Student: How does a binder grip a site where greasy helical side chains lie among charged ones?

Tutor: It has to cover the nonpolar patches without burying polar groups that have no partner. Here the target is an anti-sigma factor antagonist from Actinomycetes, and the binder is a nanobody. Every structure and binding outcome we discuss is computed, with no experimental measurement behind it.

Student: These are the sequences, each numbered sequentially, with no antibody numbering scheme.

Target: MPVVVIGGEIDTSNDAEISRVIGAQLEPRMPLVVVDLRKVRFLGSAGVRLLLENHLLARSVGTTFIVVADHRVVLRPLEITGLDHIVELHSGFPELVDHSSP

Starting binder: QVQLQESGGGLVQAGGSLRLSCTYSGQTSDLLMLGWFRQAPGKERETVATIIVMADNTQYADAVKGRFTISRDNAKDTVYLEMNSLKPEDTAVYYCASASFDNPEEEDYNWGQGTQVTVSS

The two are predicted to dock like this:
């Protein structure tokens, strides 16, 4: 189970690199990709856009795309933009880890 | 900036139907959301229906679910609100609005001029 852990700030200075990292996890067409944002301290508009774009890319290749976030820094921008109704959000890992067990 | 213009409002009897149209133009490449909002006399403006453009994801206020439908014709740069089973409580000025990824909060939306919908009993 691929997990992309991102920390710090997500904005125009790093959105292309973050998209490339997430996109590389989608190329093998794994059944599940997780993006863990619990260490993110700022999610700008570029970050919101890249999450939506990678969600749509994942759906196009049949991969389940899950975002882990548990604090307002990430959740509030997603609520304001309405992406909380589009992207699958979880506050933690316990169910996701069990999915990857053989 | 996105420019928006509503049309299609009017007077209709309760139980009737009406379709609102909103044409949008200008800088649409950063478009996050198109939506319909309404304001009745003495009340705050409220969300009626929205669509997240890239995902074609629609959301509705509870009061209009099952009766109203938001849709978009991308070829015509037009968003619609189809209103069925209208009630006197739906009487309001209806506004079309847009949000961008850079300016996603309601205070920064681009707004149309509004169109009056009056539902008589």
């Amino acid at each position: 189970m691929p997990v992309v852990v991102i920390g710090g700030e997500i904005d125009t200075s790093n959105d292309a690199e973050i998209s490339r990292v997430i996109g590389a996890q989608l190329e093998p067409r794994m059944p599940l990709v997780v993006v863990d944002l619990r260490k993110v301290r700022f999610l700008g508009s570029a970050g919101v856009r890249l999450l939506l774009e990678n969600h749509l890319l994942a759906r196009s290749v049949g991969t389940t795309f899950i975002v882990v976030a548990d604090h307002r820094v990430v959740l509030r921008p997603l609520e304001i933009t309405g992406l909380d109704h589009i992207v699958e959000l979880h506050s933690g890992f316990p169910e996701l880890v069990d999915h990857s067990s053989p | 900036q996105v420019q928006l213009q509503e049309s299609g409002g009017g007077l209709v009897q309760a139980g009737g139907s009406l379709r609102l149209s909103c044409t949008y133009s200008g800088q649409t490449s950063d478009l996050l959301m198109l939506g319909w909002f309404r304001q009745a006399p003495g009340k705050e403006r409220e969300t009626v229906a929205t669509i997240i453009v890239m995902a074609d994801n629609t959301q509705y206020a509870d009061a209009v679910k099952g009766r109203f439908t938001i849709s978009r014709d991308n070829a015509k740069d037009t968003v619609y609100l189809e209103m069925n089973s209208l009630k006197p409580e739906d009487t309001a000025v209806y506004y079309c609005a847009s949000a961008s990824f850079d300016n996603p909060e309601e205070e920064d939306y681009n707004w149309g001029q509004g169109t009056q919908v009056t539902v008589s009993s």

Is the S29G, D102E mutant a predicted improvement over the starting binder?

Tutor: Yes, an improvement. In the binder's CDR1 loop, S29 only grazes target R49, whereas G29 hydrogen-bonds to it through the backbone. In CDR3, E102 keeps the hydrogen bond that D102 makes to target S45. Glycine's flexibility may help, but neither edit can be credited alone. Both enter the running best.

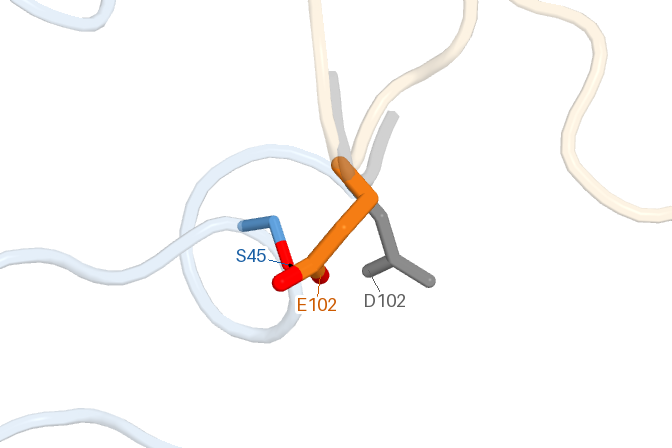
D102E beside target S45, with the old side chain gray, the new one orange and target residues blue. Here and below, any dashes link polar atoms that lie close in one sampled model; the text follows the consensus of the predictions, so the two can differ.

Student: If G29E goes in, is the modelled complex more or less stable?

Tutor: Much less stable. G29 offers its backbone to target R49, but the glutamate mutant has no reliable placement. An acid near arginine sounds attractive, yet this loop may need a shape that glycine adopts more easily. G29 stays.

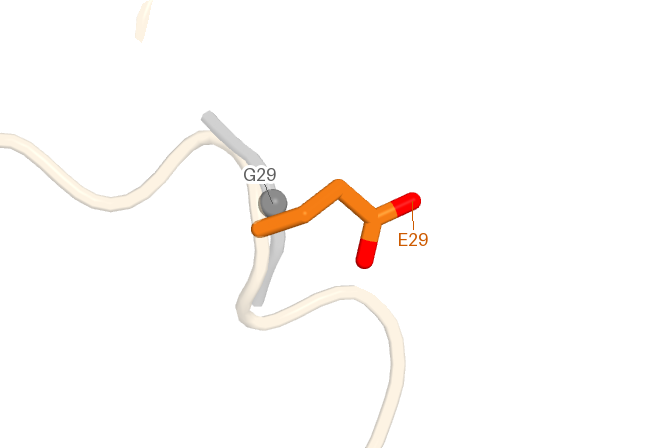
G29E laid onto the earlier pose, with no target residue close enough to draw.

Student: Quick question: do F101A and P104K together raise predicted binding?

Tutor: No, it falls sharply, and the binder's position becomes uncertain. In the running best's CDR3, F101 rests against target V48, R49 and L52, and P104 against I80 and T81. Alanine removes a ring and lysine brings charge to a largely nonpolar patch, so either could be responsible.

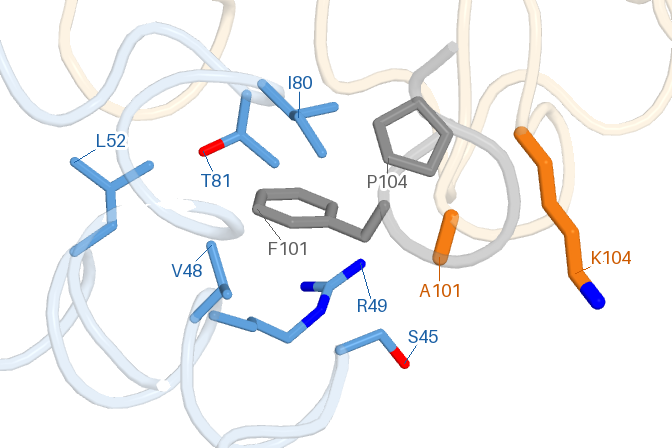
F101A and P104K laid onto the earlier pose, near target V48, R49, L52, I80 and T81.

Student: Is F101M alone a predicted improvement over the running best?

Tutor: No, a large step backward. The phenylalanine's fit against target V48, R49 and L52 gives way to no dependable arrangement. Methionine is hydrophobic too, which suggests that this spot needs the shape of a flat, rigid ring as well.

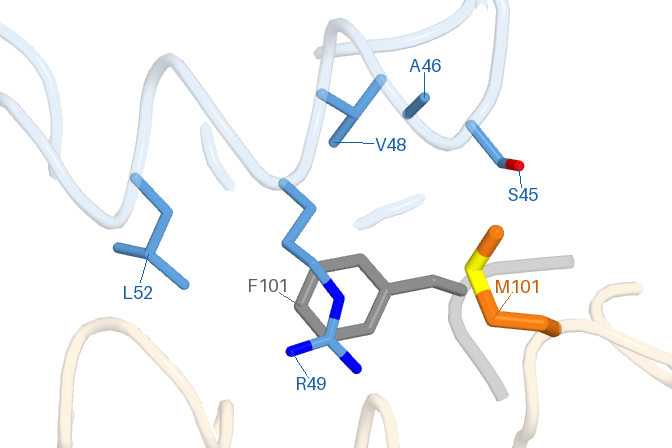
F101M laid onto the earlier pose, near target V48, R49 and L52.

Student: With M33R in CDR1, should the complex be more or less stable?

Tutor: More stable, by prediction. M33 has no consistent contact with the target, while R33 hydrogen-bonds to the backbone of target I80 and T81. Carbonyl oxygens near a helix end often lack partners, and arginine's long, donor-rich side chain plausibly satisfies them. R33 joins the running best.

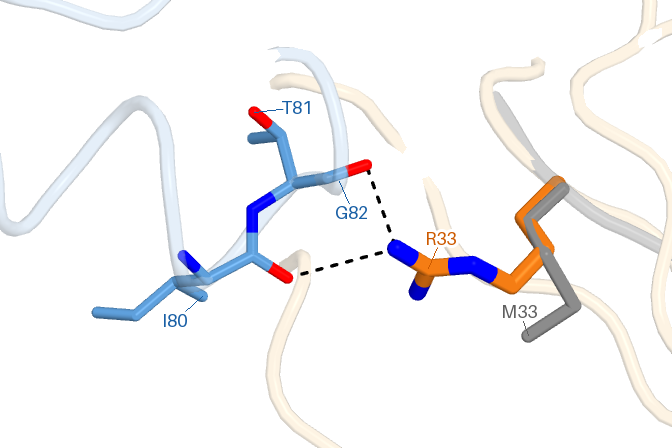
M33R beside target I80, T81 and G82.

Student: Does A55Y make the binder bind better in the prediction?

Tutor: No, far worse. In the running best, A55 of CDR2 lightly brushes target L52, L56, R59 and I86. The tyrosine mutant finds no convincing way to dock. Light contact needn't mean spare room, and the ring probably crowds those neighbours.

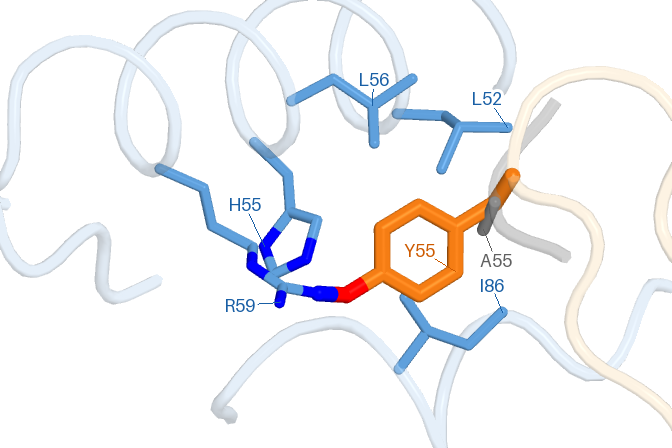
A55Y with target L52, L56, R59 and I86.

Student: Is A55Q expected to improve on the running best?

Tutor: No, it's also far worse, with no trustworthy placement beside target L52, L56, R59 and I86. Since both an aromatic ring and a flexible amide fail, the simplest inference is that this position needs to be small. A55 stays.

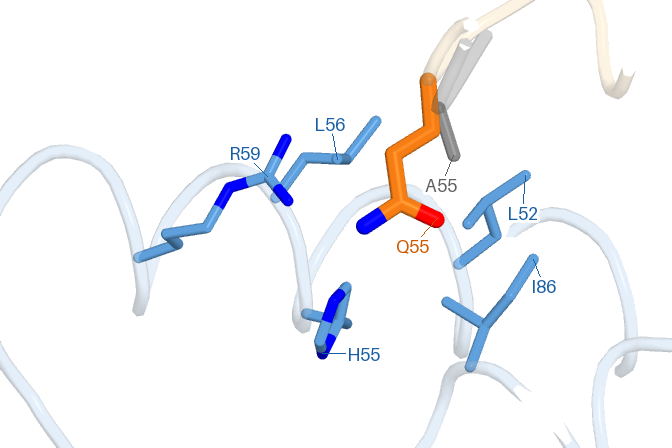
A55Q with target L52, L56, R59 and I86.

Student: If L31H and N57D go in, what happens to predicted stability?

Tutor: It drops steeply. Neither leucine nor histidine at CDR1 position 31 holds a contact, and D57 in CDR2 touches target I86 just as N57 does. But the binder shifts: its I52 gains target G82, while its D30 loses a salt bridge to R49 and its E102 loses the bond to S45. Charge beside isoleucine may be costly, or histidine may disturb CDR1. We can't separate them, and neither is kept.

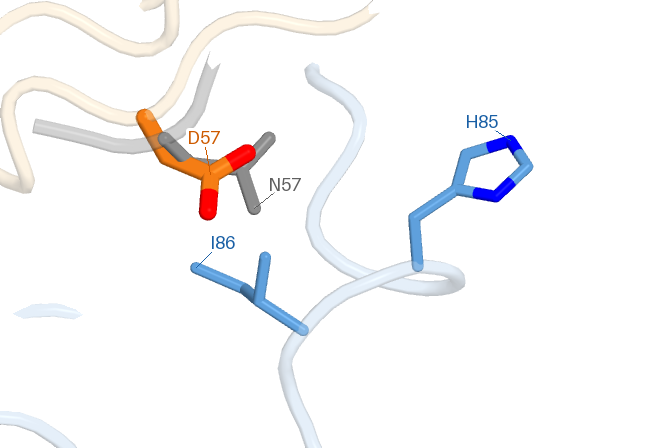
N57D beside target H85 and I86.

Student: Does F101W raise predicted binding?

Tutor: No, it binds worse. Tryptophan keeps phenylalanine's contacts with target V48, R49 and L52 and adds L83, while binder M54 gains R49. The contacts don't explain the loss, though the larger ring may fit with some strain.

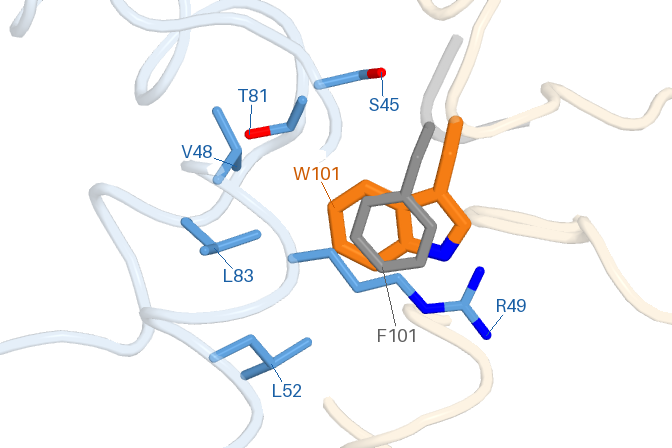
F101W among target V48, R49, L52 and L83.

Student: Is M54N a predicted improvement?

Tutor: No, a step backward. M54 in CDR2 lies along target L52, E53 and L56, while asparagine only skims L56. Shorter and more polar, it probably leaves uncovered the helix surface that methionine shields.

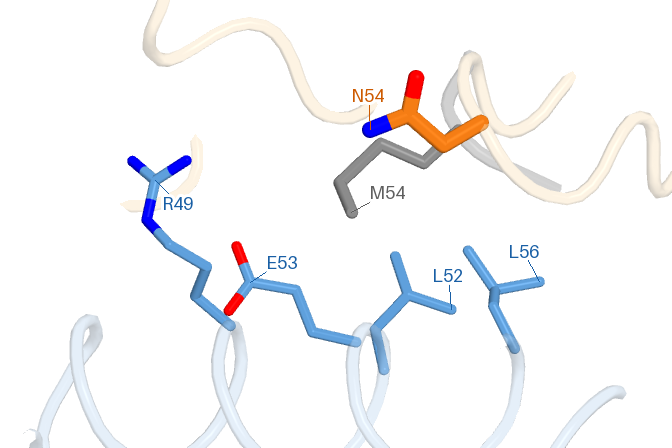
M54N near target L52, E53 and L56.

Student: Would P104W make the modelled complex more or less stable?

Tutor: Less stable. Proline touches target I80 and T81; tryptophan gives up I80 and spreads over G44, S45, V48, P77 and T81. Binder I52 and Q59 also gain contact with target G82. However, the binder's hydrogen bonds from G29 to R49 and R33 to T81 disappear, as does its E105 contact with I80. The bulk seems to unsettle better interactions than it creates.

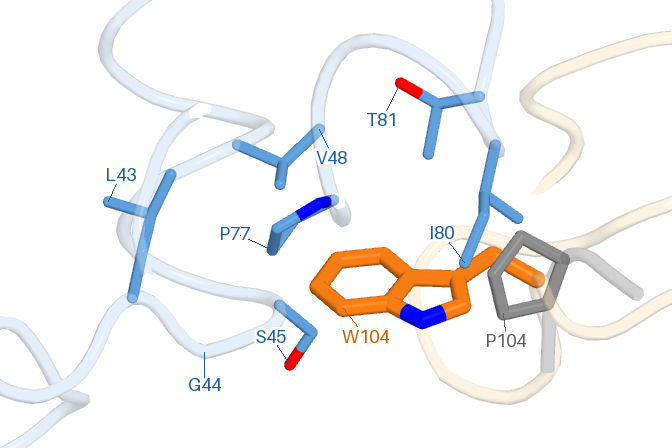
P104W with target G44, S45, V48, P77, I80 and T81.

Student: Quick question: does N57Y help predicted binding?

Tutor: Yes, binding goes up. N57 touches target I86, whereas Y57 lies against both H85 and I86, and binder I52 gains G82. That G82 contact also appears in losing mutants, so the likelier explanation is the ring, whose broad face suits histidine and isoleucine. Y57 enters the running best.

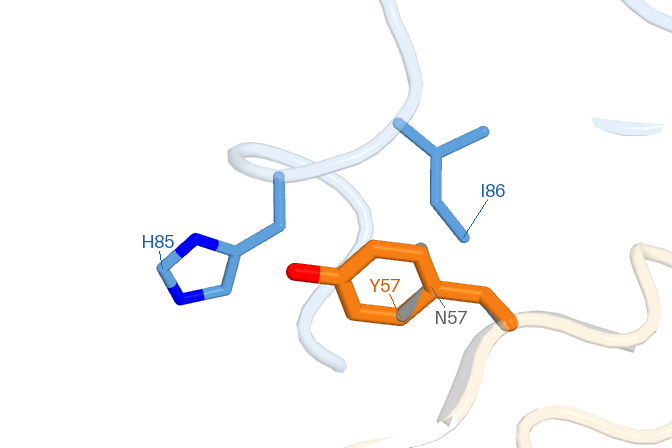
N57Y beside target H85 and I86.

Student: Is the F101L, E102W mutant expected to beat the running best?

Tutor: No, it's far behind, with no credible docking. It gives up both the ring against target V48, R49 and L52 and the glutamate that bonds to S45. Losing F101 is suspect given the earlier mutants, but tryptophan's bulk could also contribute.

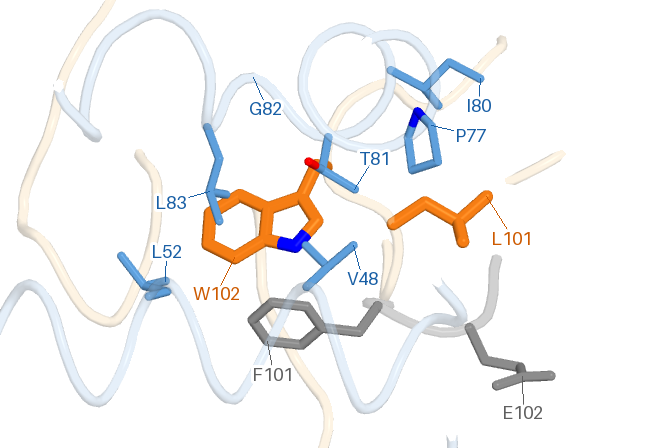
F101L and E102W laid onto the earlier pose, with target V48, L52, I80, T81 and L83.

Student: With P104L, is the predicted complex more or less stable?

Tutor: Much less stable. Leucine retains proline's contact with target T81 but loses I80, and binder E105 loses I80 too. A new hydrogen bond from binder Q59 to target H85 doesn't compensate. Tryptophan loses the same I80 contacts, so proline's constrained backbone may be what holds CDR3 there.

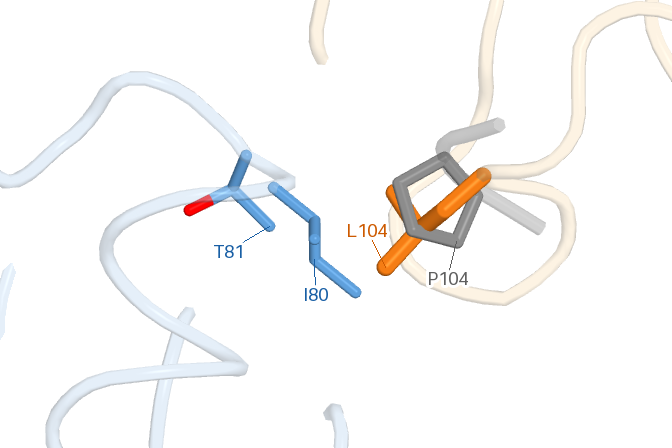
P104L beside target I80 and T81.

Student: Does F101N give better computed binding?

Tutor: No, far worse, and the binder sits differently. Instead of covering target V48, R49 and L52, the asparagine hydrogen-bonds to R76 and the L43 backbone and touches P77. Those bonds belong to another arrangement, presumably adopted because the aromatic anchor is gone.

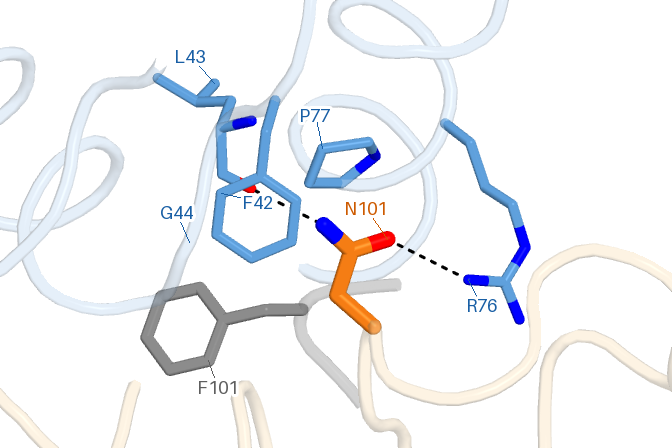
F101N with the old binder laid onto the new pose, near target L43, R76 and P77.

Student: Is M54W a predicted improvement over the running best?

Tutor: No, a large step backward. Methionine follows target L52, E53 and L56, while the tryptophan mutant has no well-defined position. Taken with M54N, this suggests a need for nonpolar length without rigid bulk.

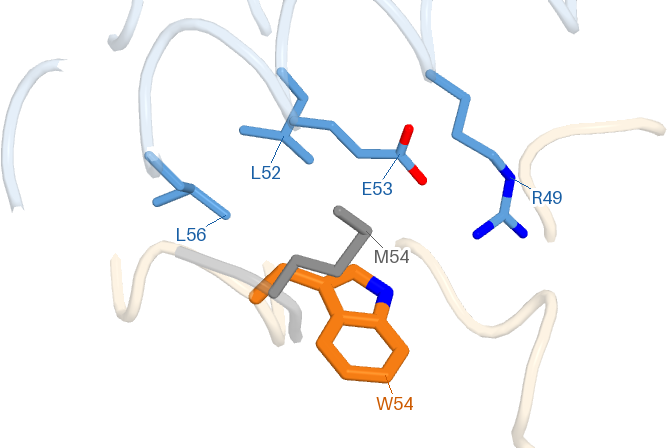
M54W near target R49, L52, E53 and L56.

Student: Which design comes out best overall?

Tutor: The one carrying S29G, M33R, N57Y and D102E. It is predicted to bind far better than the start, with a confidently modelled interface.

Final binder: QVQLQESGGGLVQAGGSLRLSCTYSGQTGDLLRLGWFRQAPGKERETVATIIVMADYTQYADAVKGRFTISRDNAKDTVYLEMNSLKPEDTAVYYCASASFENPEEEDYNWGQGTQVTVSS

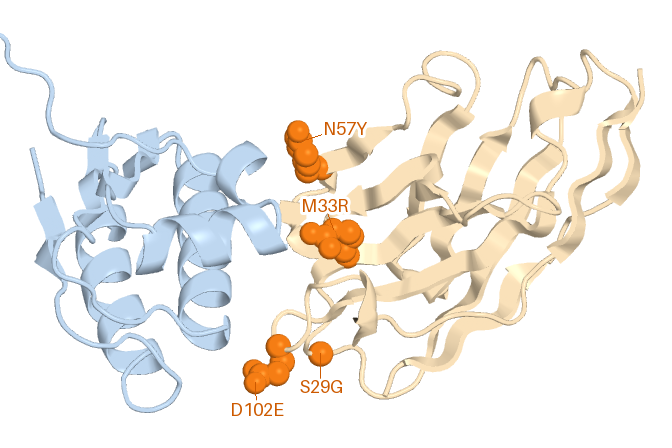
The final complex, with the target pale blue, the binder pale orange and the side chains that differ from the start as orange spheres.

Student: So what does this target want from a binder?

Tutor: The predictions favor a closely fitted nonpolar core. That means phenylalanine at binder position 101 against target V48, R49 and L52, flexible methionine at 54 along L52, E53 and L56, and proline at 104 against I80 and T81. Position 55 does best small, while 57 benefits from tyrosine against H85 and I86.

Around that core, they favor polar groups with definite partners. Binder R33 reaches the target's T81 backbone, the G29 backbone and acidic D30 engage R49, and E102 bonds to S45, although G29 and E102 only appear as a joint gain.

They disfavor replacing F101 or P104, even with other hydrophobic residues, as well as enlarging A55, putting glutamate at 29, or making 54 short and polar or bulky. Extra contacts alone are a poor guide, since tryptophan at 101 or 104 touches more of the target and still lowers predicted binding.